The starting design was a 63-residue minibinder that lay with its second helix against fungal autophagy-related protein 101. All structures and binding effects described here were predicted by computation, and none was measured in an experiment.

Target sequence: MEPRRRPEYHIDIFADLACVKDVVKAILHTIFFHRYFTSILPLTRDLLDLTLPAIDDVDLETLIEQRTMALVRAIEGTHQQRGRGQLVVQFFEKKRKKAYFFGRAEEDVCWEQWTLDVTLAQPRTETVRRAMTKSLEKAAHKIISIVNRDKDHIPPITTTDANPFPYQIVVNPKSVAENDWRPRIGLF

Starting binder sequence: MVRRFEESQSESNLKLIAYIFLRFLENYGLDEVFGIDPDEVRARVKGGDFSDFREVIRKFLKQ

Backbone model:
Amino acid sequence: MEPRRRPEYHIDIFADLACVKDVVKAILHTIFFHRYFTSILPLTRDLLDLTLPAIDDVDLETLIEQRTMALVRAIEGTHQQRGRGQLVVQFFEKKRKKAYFFGRAEEDVCWEQWTLDVTLAQPRTETVRRAMTKSLEKAAHKIISIVNRDKDHIPPITTTDANPFPYQIVVNPKSVAENDWRPRIGLF
Amino acid sequence: MVRRFEESQSESNLKLIAYIFLRFLENYGLDEVFGIDPDEVRARVKGGDFSDFREVIRKFLKQ
């Protein structure tokens, strides 16, 4: 049997400049909440009349904030392509290289990827606000549909005292092939 | 933050809250401790049926 190809998911995000940071962060927290395999608190935050999960992990919160800010700056900084940007979230597992029986040669293998396509809404009208709310609702429900449907590809989990899977968040990648990016392990 | 499951919630938002609760139960193995069948609850929530969700929460809070 051939190995399964890793899933790649797409989420569309539509938000105005006032909300885009909060909306992107909420979506990232939602993805991570369902793919974080250590002790979590049932922390929630309300956004646009939705109750969404949040991860109480300082290092992850800091990474999410940093990457979201970088995305927003990139969207604002490109005059001719203003209003569009992309975030890619990848989850990895550490694997021994197959040709190495006793060494500690490890490689990070991506087992799941999420692409967030962000469109900056204009102008700030009631119509835009309703569309933004619907977009967030649609994105949140798509995420929970996926994470509850697709679990068989998740690598074995043998402990809950630390999250076993390295991850990364990439802003506006040129390529998303699994060999183009290196995960950050530990601090972000 | 405390979830407000039973207060003035749209059906759409109730579904999101239900999956947060299920994730929490599974992460701590509490479904087995309280005799909750997470697959049954997940199937009902997926279908938009929240009829027994209040009973699941009540069993959880009984401790």

At one end of that helix, binder Ser12 and Asn13 hydrogen-bonded to the target around Glu137, His141 and Thr51. In the middle, binder Leu16 and Ile20 met a largely nonpolar surface that included target Phe33, Leu50, Leu52 and Ile144. Farther along, binder Arg23, Phe24, Asn27 and Tyr28 followed the target loop from Tyr36 to Pro42. Each trial was made from, and compared with, the best design so far, called the reference.

Trial 1 considered Asn13Phe + Asn27Ile, which greatly worsened predicted binding. Binder Asn13 had hydrogen-bonded to the side chain and backbone of target Thr51, and Asn27 to the backbone of target Thr38. Neither nonpolar side chain could supply those bonds, a plausible cause, although the variant had no reliable placement to inspect.

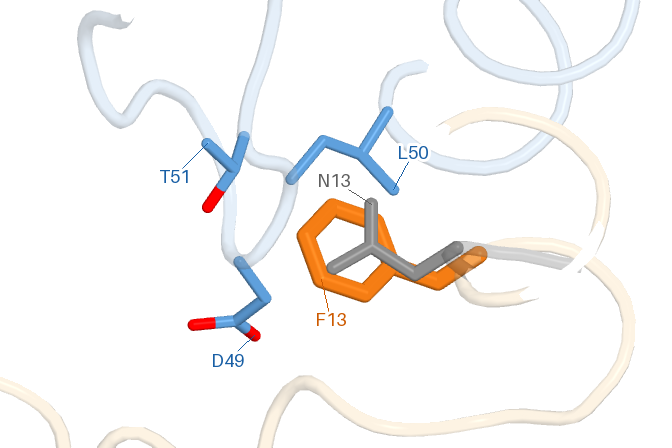
Asn13Phe is shown with the old side chain in gray, the new one in orange, and target Asp49, Leu50 and Thr51 in blue. Each close-up shows one of several predicted models, with close polar atoms joined by dashes; only those that persist from model to model count as bonds in the text.

With Lys15Asn + Glu26Ala in trial 2, the binder was predicted to rank far below the reference, and its position became uncertain. Binder Lys15 had rested against target His141, which a shorter asparagine might not reach. Glu26 had no lasting target contact, so the contacts explained little of so large a drop.

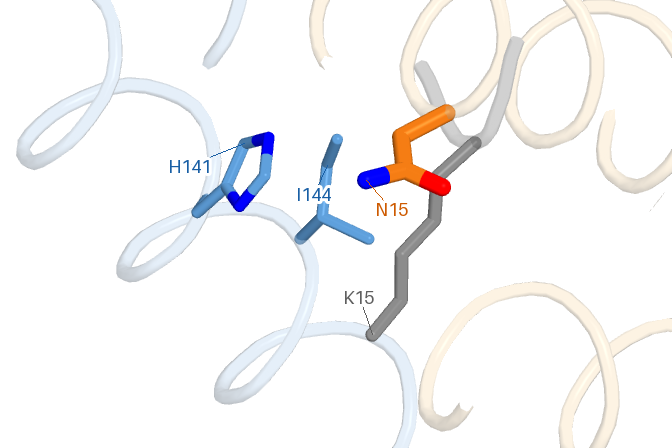
Lys15Asn is shown beside target His141 and Ile144.

Owing to Met1Ala + Leu16Arg in trial 3, the modelled complex weakened sharply and lost any clear arrangement. Binder Met1 had only grazed the target, whereas Leu16 had nestled among target Leu50, Ala140, His141 and Ile144. Burying a charge there seemed the likelier problem, though the substitutions were not separated.

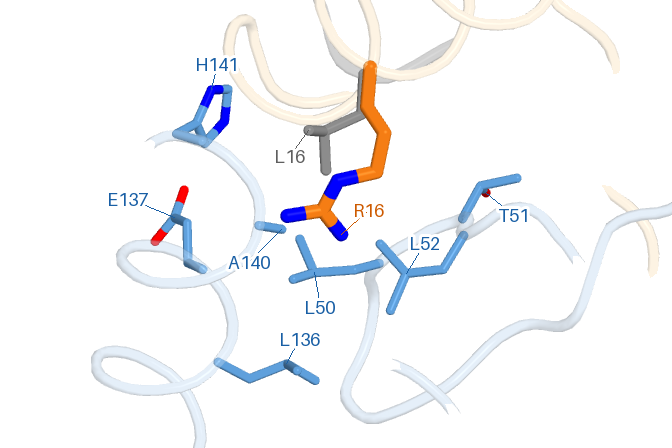
Leu16Arg, laid onto the earlier pose, is shown among target Leu50, Leu52, Ala140 and His141.

Trial 4 introduced Arg3Gly + Asn13Met; the binder was now expected to bind much less readily and could not be placed with confidence. Methionine lacked the amide through which binder Asn13 had bonded to target Thr51. Binder Arg3 had no steady partner on the target, but glycine might have loosened the first helix.

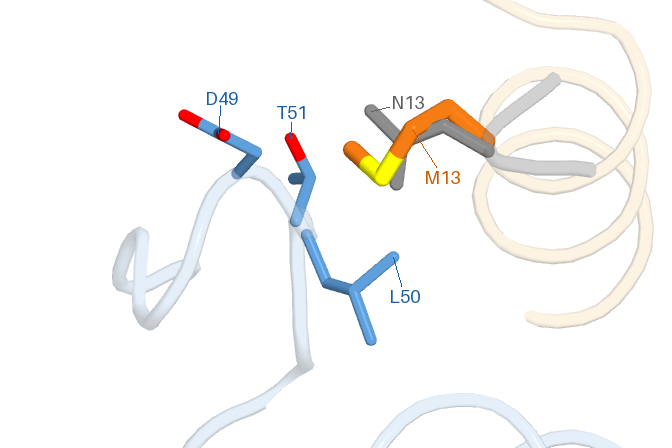
Asn13Met, laid onto the earlier pose, is shown with target Asp49, Leu50 and Thr51.

Trial 5 examined Tyr19Ala + Ile20Arg, which made computed binding far worse and left the pose unresolved. Alanine removed the ring that had leaned on target Ile144 and Asn148. Arginine brought length and charge to a site lined by target Phe33, Thr44, Leu52 and Pro53. Either could have been responsible.

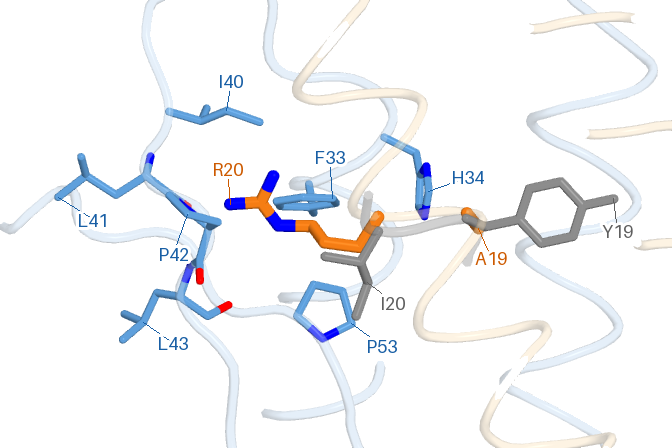
Tyr19Ala + Ile20Arg, laid onto the earlier pose, is shown with target Phe33, His34, Pro42 and Pro53.

With Arg23Pro + Tyr28Pro in trial 6, the design fell far below the reference in predicted binding. Binder Arg23 had bonded to the backbone of target Phe33 and Tyr36, and Tyr28 to that of target Ile40. No dependable pose emerged. Prolines could not replace those bonds and, lacking a backbone NH, probably disturbed the helix too.

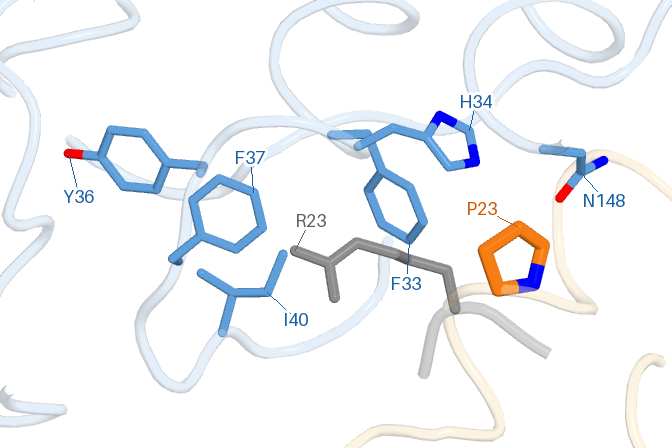
Arg23Pro is shown near target Phe33, His34 and Tyr36.

Owing to Asn13Phe + Phe24Leu in trial 7, the predicted complex became much weaker, with no settled geometry. Leucine replaced the ring that had touched target Pro42. Every pair that had removed binder Asn13 had fared badly, suggesting that its bonds to target Thr51 mattered, although it had never been changed alone.

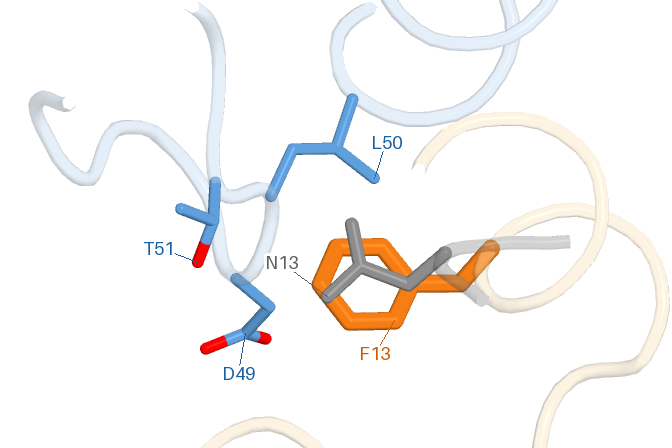
Asn13Phe is shown against target Asp49, Leu50 and Thr51.

Trial 8 introduced Phe24Tyr; the binder was predicted to bind about as before. Tyrosine kept the contact with target Pro42, reached target Phe33 and Leu41, and hydrogen-bonded to the Leu41 backbone. Binder Phe60 also met target Pro42. The cost of stripping water from the hydroxyl may have offset these additions. The starting design remained the reference.

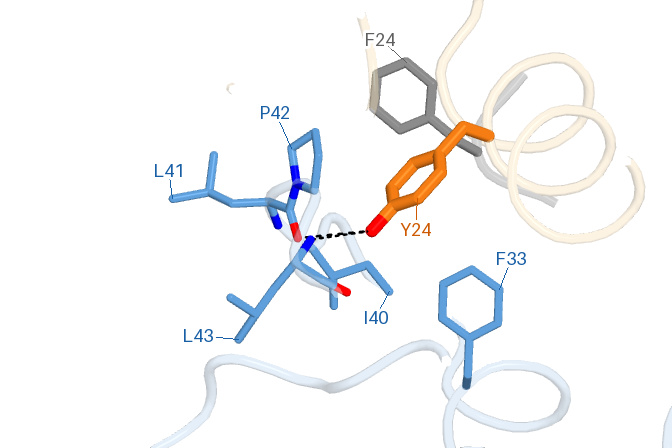
Phe24Tyr is shown with target Phe33, Leu41 and Pro42.

Trial 9 considered Ile20Ala, which improved predicted binding and was carried forward. Isoleucine had contacted target Phe33, Thr44, Leu52 and Pro53. With alanine the binder shifted, and the new residue touched target Ile144 while its backbone bonded to target His34. Binder Leu16 and Ile17 gained contact with target Leu52, while Lys15, Leu16 and Tyr19 drew away from target His141, Leu50 and Ile144, respectively. A small, helix-favoring side chain may have let the helix settle more comfortably.

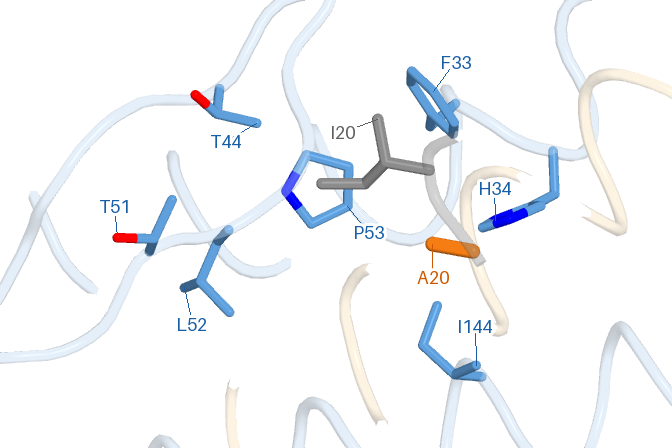
Ile20Ala is shown among target Phe33, His34, Leu52, Pro53 and Ile144.

With Met1Leu + Leu16His in trial 10, computed binding ranked far below that of the new reference, and the pose was undefined. Binder Met1 had lain against target Phe33 and Thr44, and Leu16 against target Leu52, Ala140, His141 and Ile144. Like arginine earlier, histidine was perhaps too polar for that pocket, though Met1Leu could have contributed.

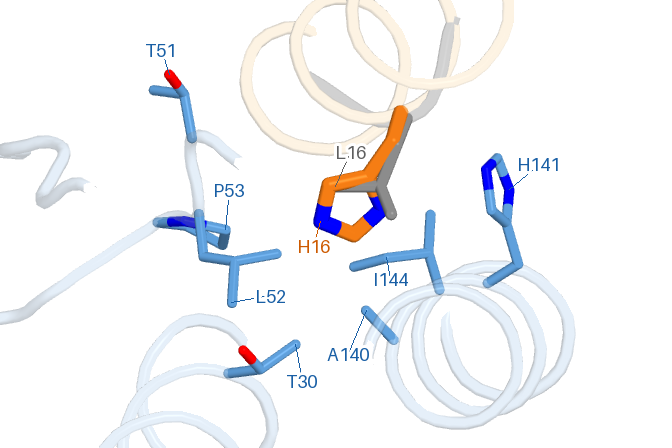
Leu16His, laid onto the earlier pose, is shown with target Leu52, Ala140, His141 and Ile144.

Owing to Ala20Ser + Tyr28Leu in trial 11, the modelled complex weakened greatly. Serine added a side-chain hydrogen bond to target His34. Leucine stayed against target Phe37 and Thr38 but lost tyrosine's bond to the Thr38 backbone. Elsewhere, binder Arg4 met target Thr44, and binder Glu7 approached the like-charged target Asp46. The lost bond, that repulsion or added polarity at position 20 might have outweighed the gains.

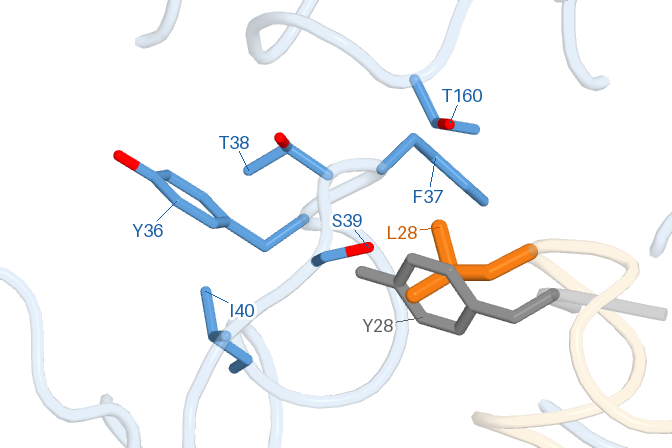
Tyr28Leu is shown beside target Phe37, Thr38, Ser39 and Ile40.

Trial 12 introduced Ser10Leu + Ala20Gln; the binder was now predicted to bind far less readily, without a trustworthy placement. Binder Ser10, in a loop, had merely brushed target Glu137. Glutamine put bulk and polarity where Ala20 had sat by target His34 and Ile144, possibly undoing the fit that alanine allowed.

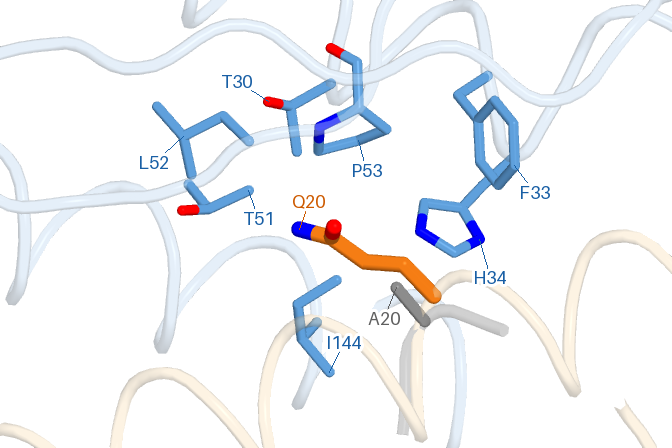
Ala20Gln is shown with target Phe33, His34, Pro53 and Ile144.

Trial 13 examined Tyr19Met + Arg42Phe, which severely worsened expected binding and left the binder's position in doubt. Binder Tyr19 had only skimmed target Ile144 and Asn148 in the reference, while Arg42, on the binder's fourth helix, had hydrogen-bonded to that asparagine. Phenylalanine could not keep this bond, which may explain part of the loss.

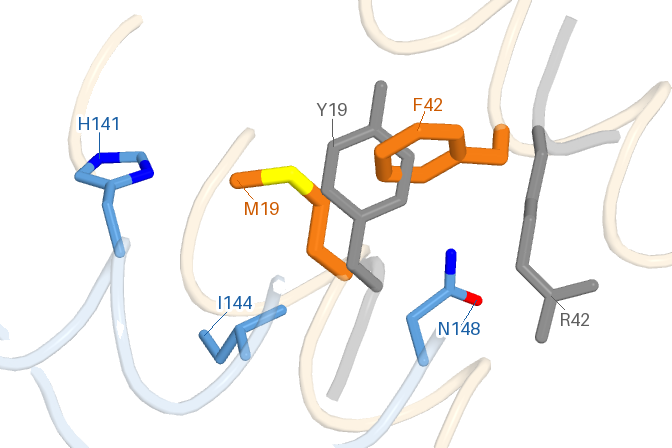
Tyr19Met + Arg42Phe is shown near target His141, Ile144 and Asn148.

With Phe21Leu + Arg23Tyr in trial 14, the binder ranked far beneath the reference in modelled binding and found no clear seat. Binder Phe21 had scarcely reached target Pro42. Arg23 had stretched along target His34, Val147, Asn148 and Lys151, despite the lysine's like charge. Removing that repulsion did not rescue the pair, perhaps because a rigid ring fitted poorly or Phe21 had supported the binder's fold.

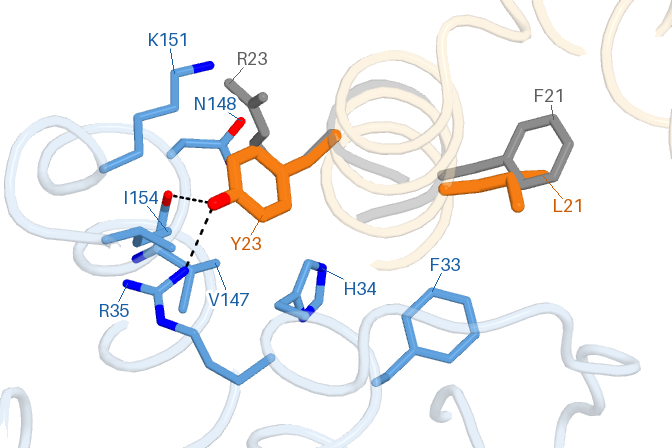
Phe21Leu + Arg23Tyr is shown with target His34, Val147, Asn148 and Lys151.

Owing to Tyr19Ser + Phe21Tyr in trial 15, the computed complex was much weaker and its geometry unreliable. Both original rings had made only glancing contact, Tyr19 with target Ile144 and Asn148, and Phe21 with target Pro42. The contacts did not explain the result; a less stable binder helix was one possibility.

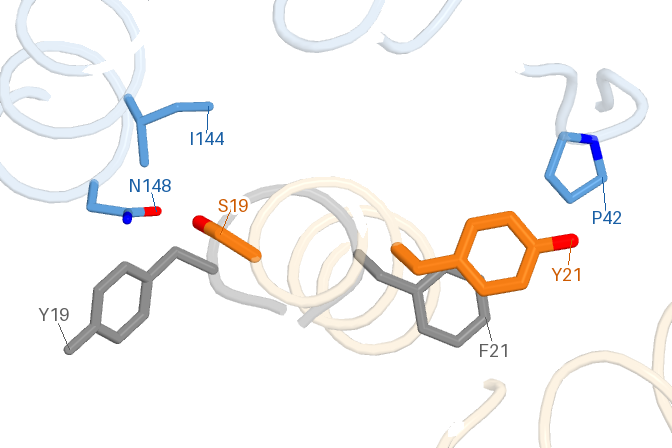
Tyr19Ser + Phe21Tyr is shown with target Pro42, Ile144 and Asn148.

Trial 16 introduced Ser12Ile + Phe24Asn; the binder was now expected to engage much less readily, and no convincing pose remained. Binder Ser12 had hydrogen-bonded to target Glu137 and His141, while Phe24 had covered target Phe33, Ile40 and Pro42. The pair put a greasy side chain at a polar site and a polar one at a greasy site, and either mismatch could have mattered.

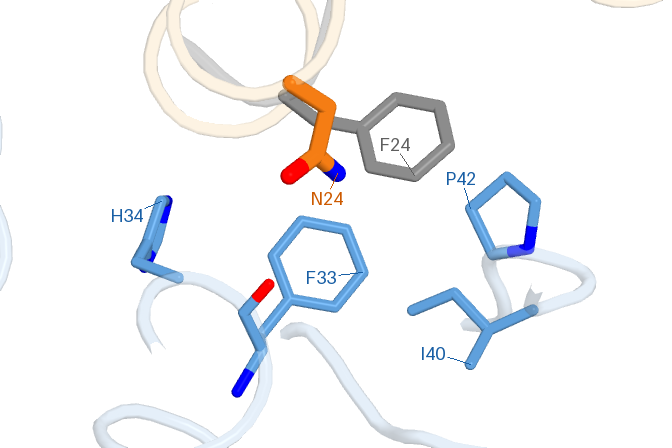
Phe24Asn, laid onto the earlier pose, is shown with target Phe33, His34, Ile40 and Pro42.

Trial 17 considered Tyr19His + Asn27Val, which improved predicted binding and joined Ile20Ala in the reference. Where tyrosine had made marginal contact, histidine rested on target Ile144 and hydrogen-bonded to Asn148. Valine lay against target Thr38 and Ile40, whereas asparagine had touched Phe37. The pose shifted, bringing binder Arg4 onto target Thr51 and taking binder Leu16 off target Leu52 and Ile144. Both new side chains plausibly fitted better, but neither could be credited alone.

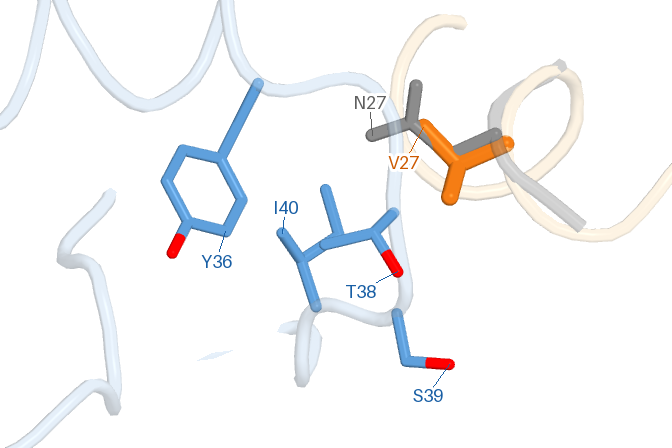
Asn27Val is shown near target Thr38, Ser39 and Ile40, with the earlier binder laid onto the variant's pose.

With Arg4Lys + Tyr28Asn in trial 18, the binder was predicted to rank above the reference, and both substitutions were kept. Lysine preserved the salt bridge to target Asp46 and the contact with Thr51, though not arginine's hydrogen bond to it. Asparagine retained the bond to the target Ile40 backbone and added one to Ser39. Binder Asn13 also regained a bond to target Thr51. A compact polar residue seemed to suit the target loop, although its effect was not isolated.

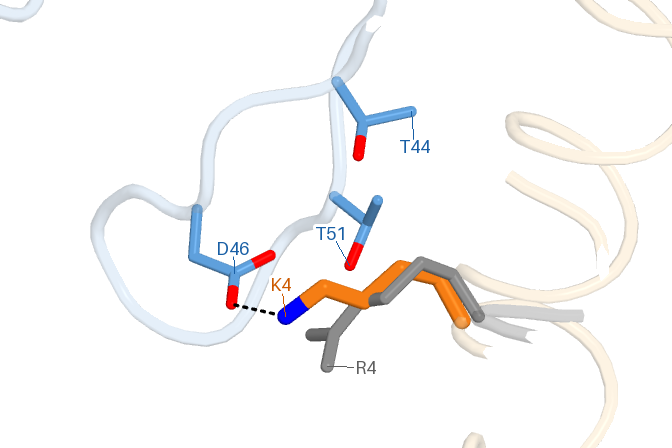
Arg4Lys is shown beside target Thr44, Asp46 and Thr51.

The best design overall carried Arg4Lys + Tyr19His + Ile20Ala + Asn27Val + Tyr28Asn. Its predicted binding was far better than that of the start, and its interface was modelled with confidence.

Final binder sequence: MVRKFEESQSESNLKLIAHAFLRFLEVNGLDEVFGIDPDEVRARVKGGDFSDFREVIRKFLKQ

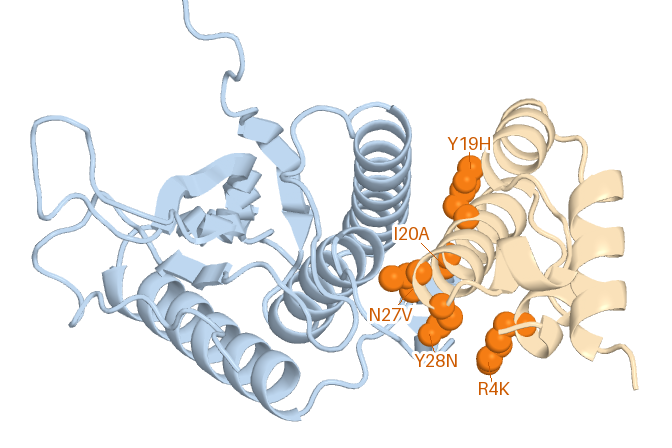
The whole final complex is shown with the target in pale blue, the binder in pale orange, and side chains that differ from the start as orange spheres.

The predictions favored a helix with a nonpolar center and hydrogen bonds at both ends. At the center, binder position 16 suited leucine against target Leu50, Ala140 and His141. Position 20 suited a small nonpolar residue, with alanine, the only substitution to help in isolation, ending against target Phe33 and Pro53. Position 24 accepted either phenylalanine or tyrosine over target Pro42.

The other preferences rested on paired substitutions and contacts, so they were less certain. Small polar residues fitted at binder position 12 for target Glu137 and His141, at 13 for target Thr51, and at 28 for target Ser39 and the Ile40 backbone. Binder Arg23 bonded to the target loop and Val27 lay against it, while binder His19 and Arg42 shared target Asn148. Salt bridges joined binder Lys4 to target Asp46 and binder Asp39 to target Lys151. The predictions argued against charged or polar residues at binder positions 16 and 20, nonpolar replacements at 12, 13, 28 and 42, loss of the ring at 24, and proline within the binding helix.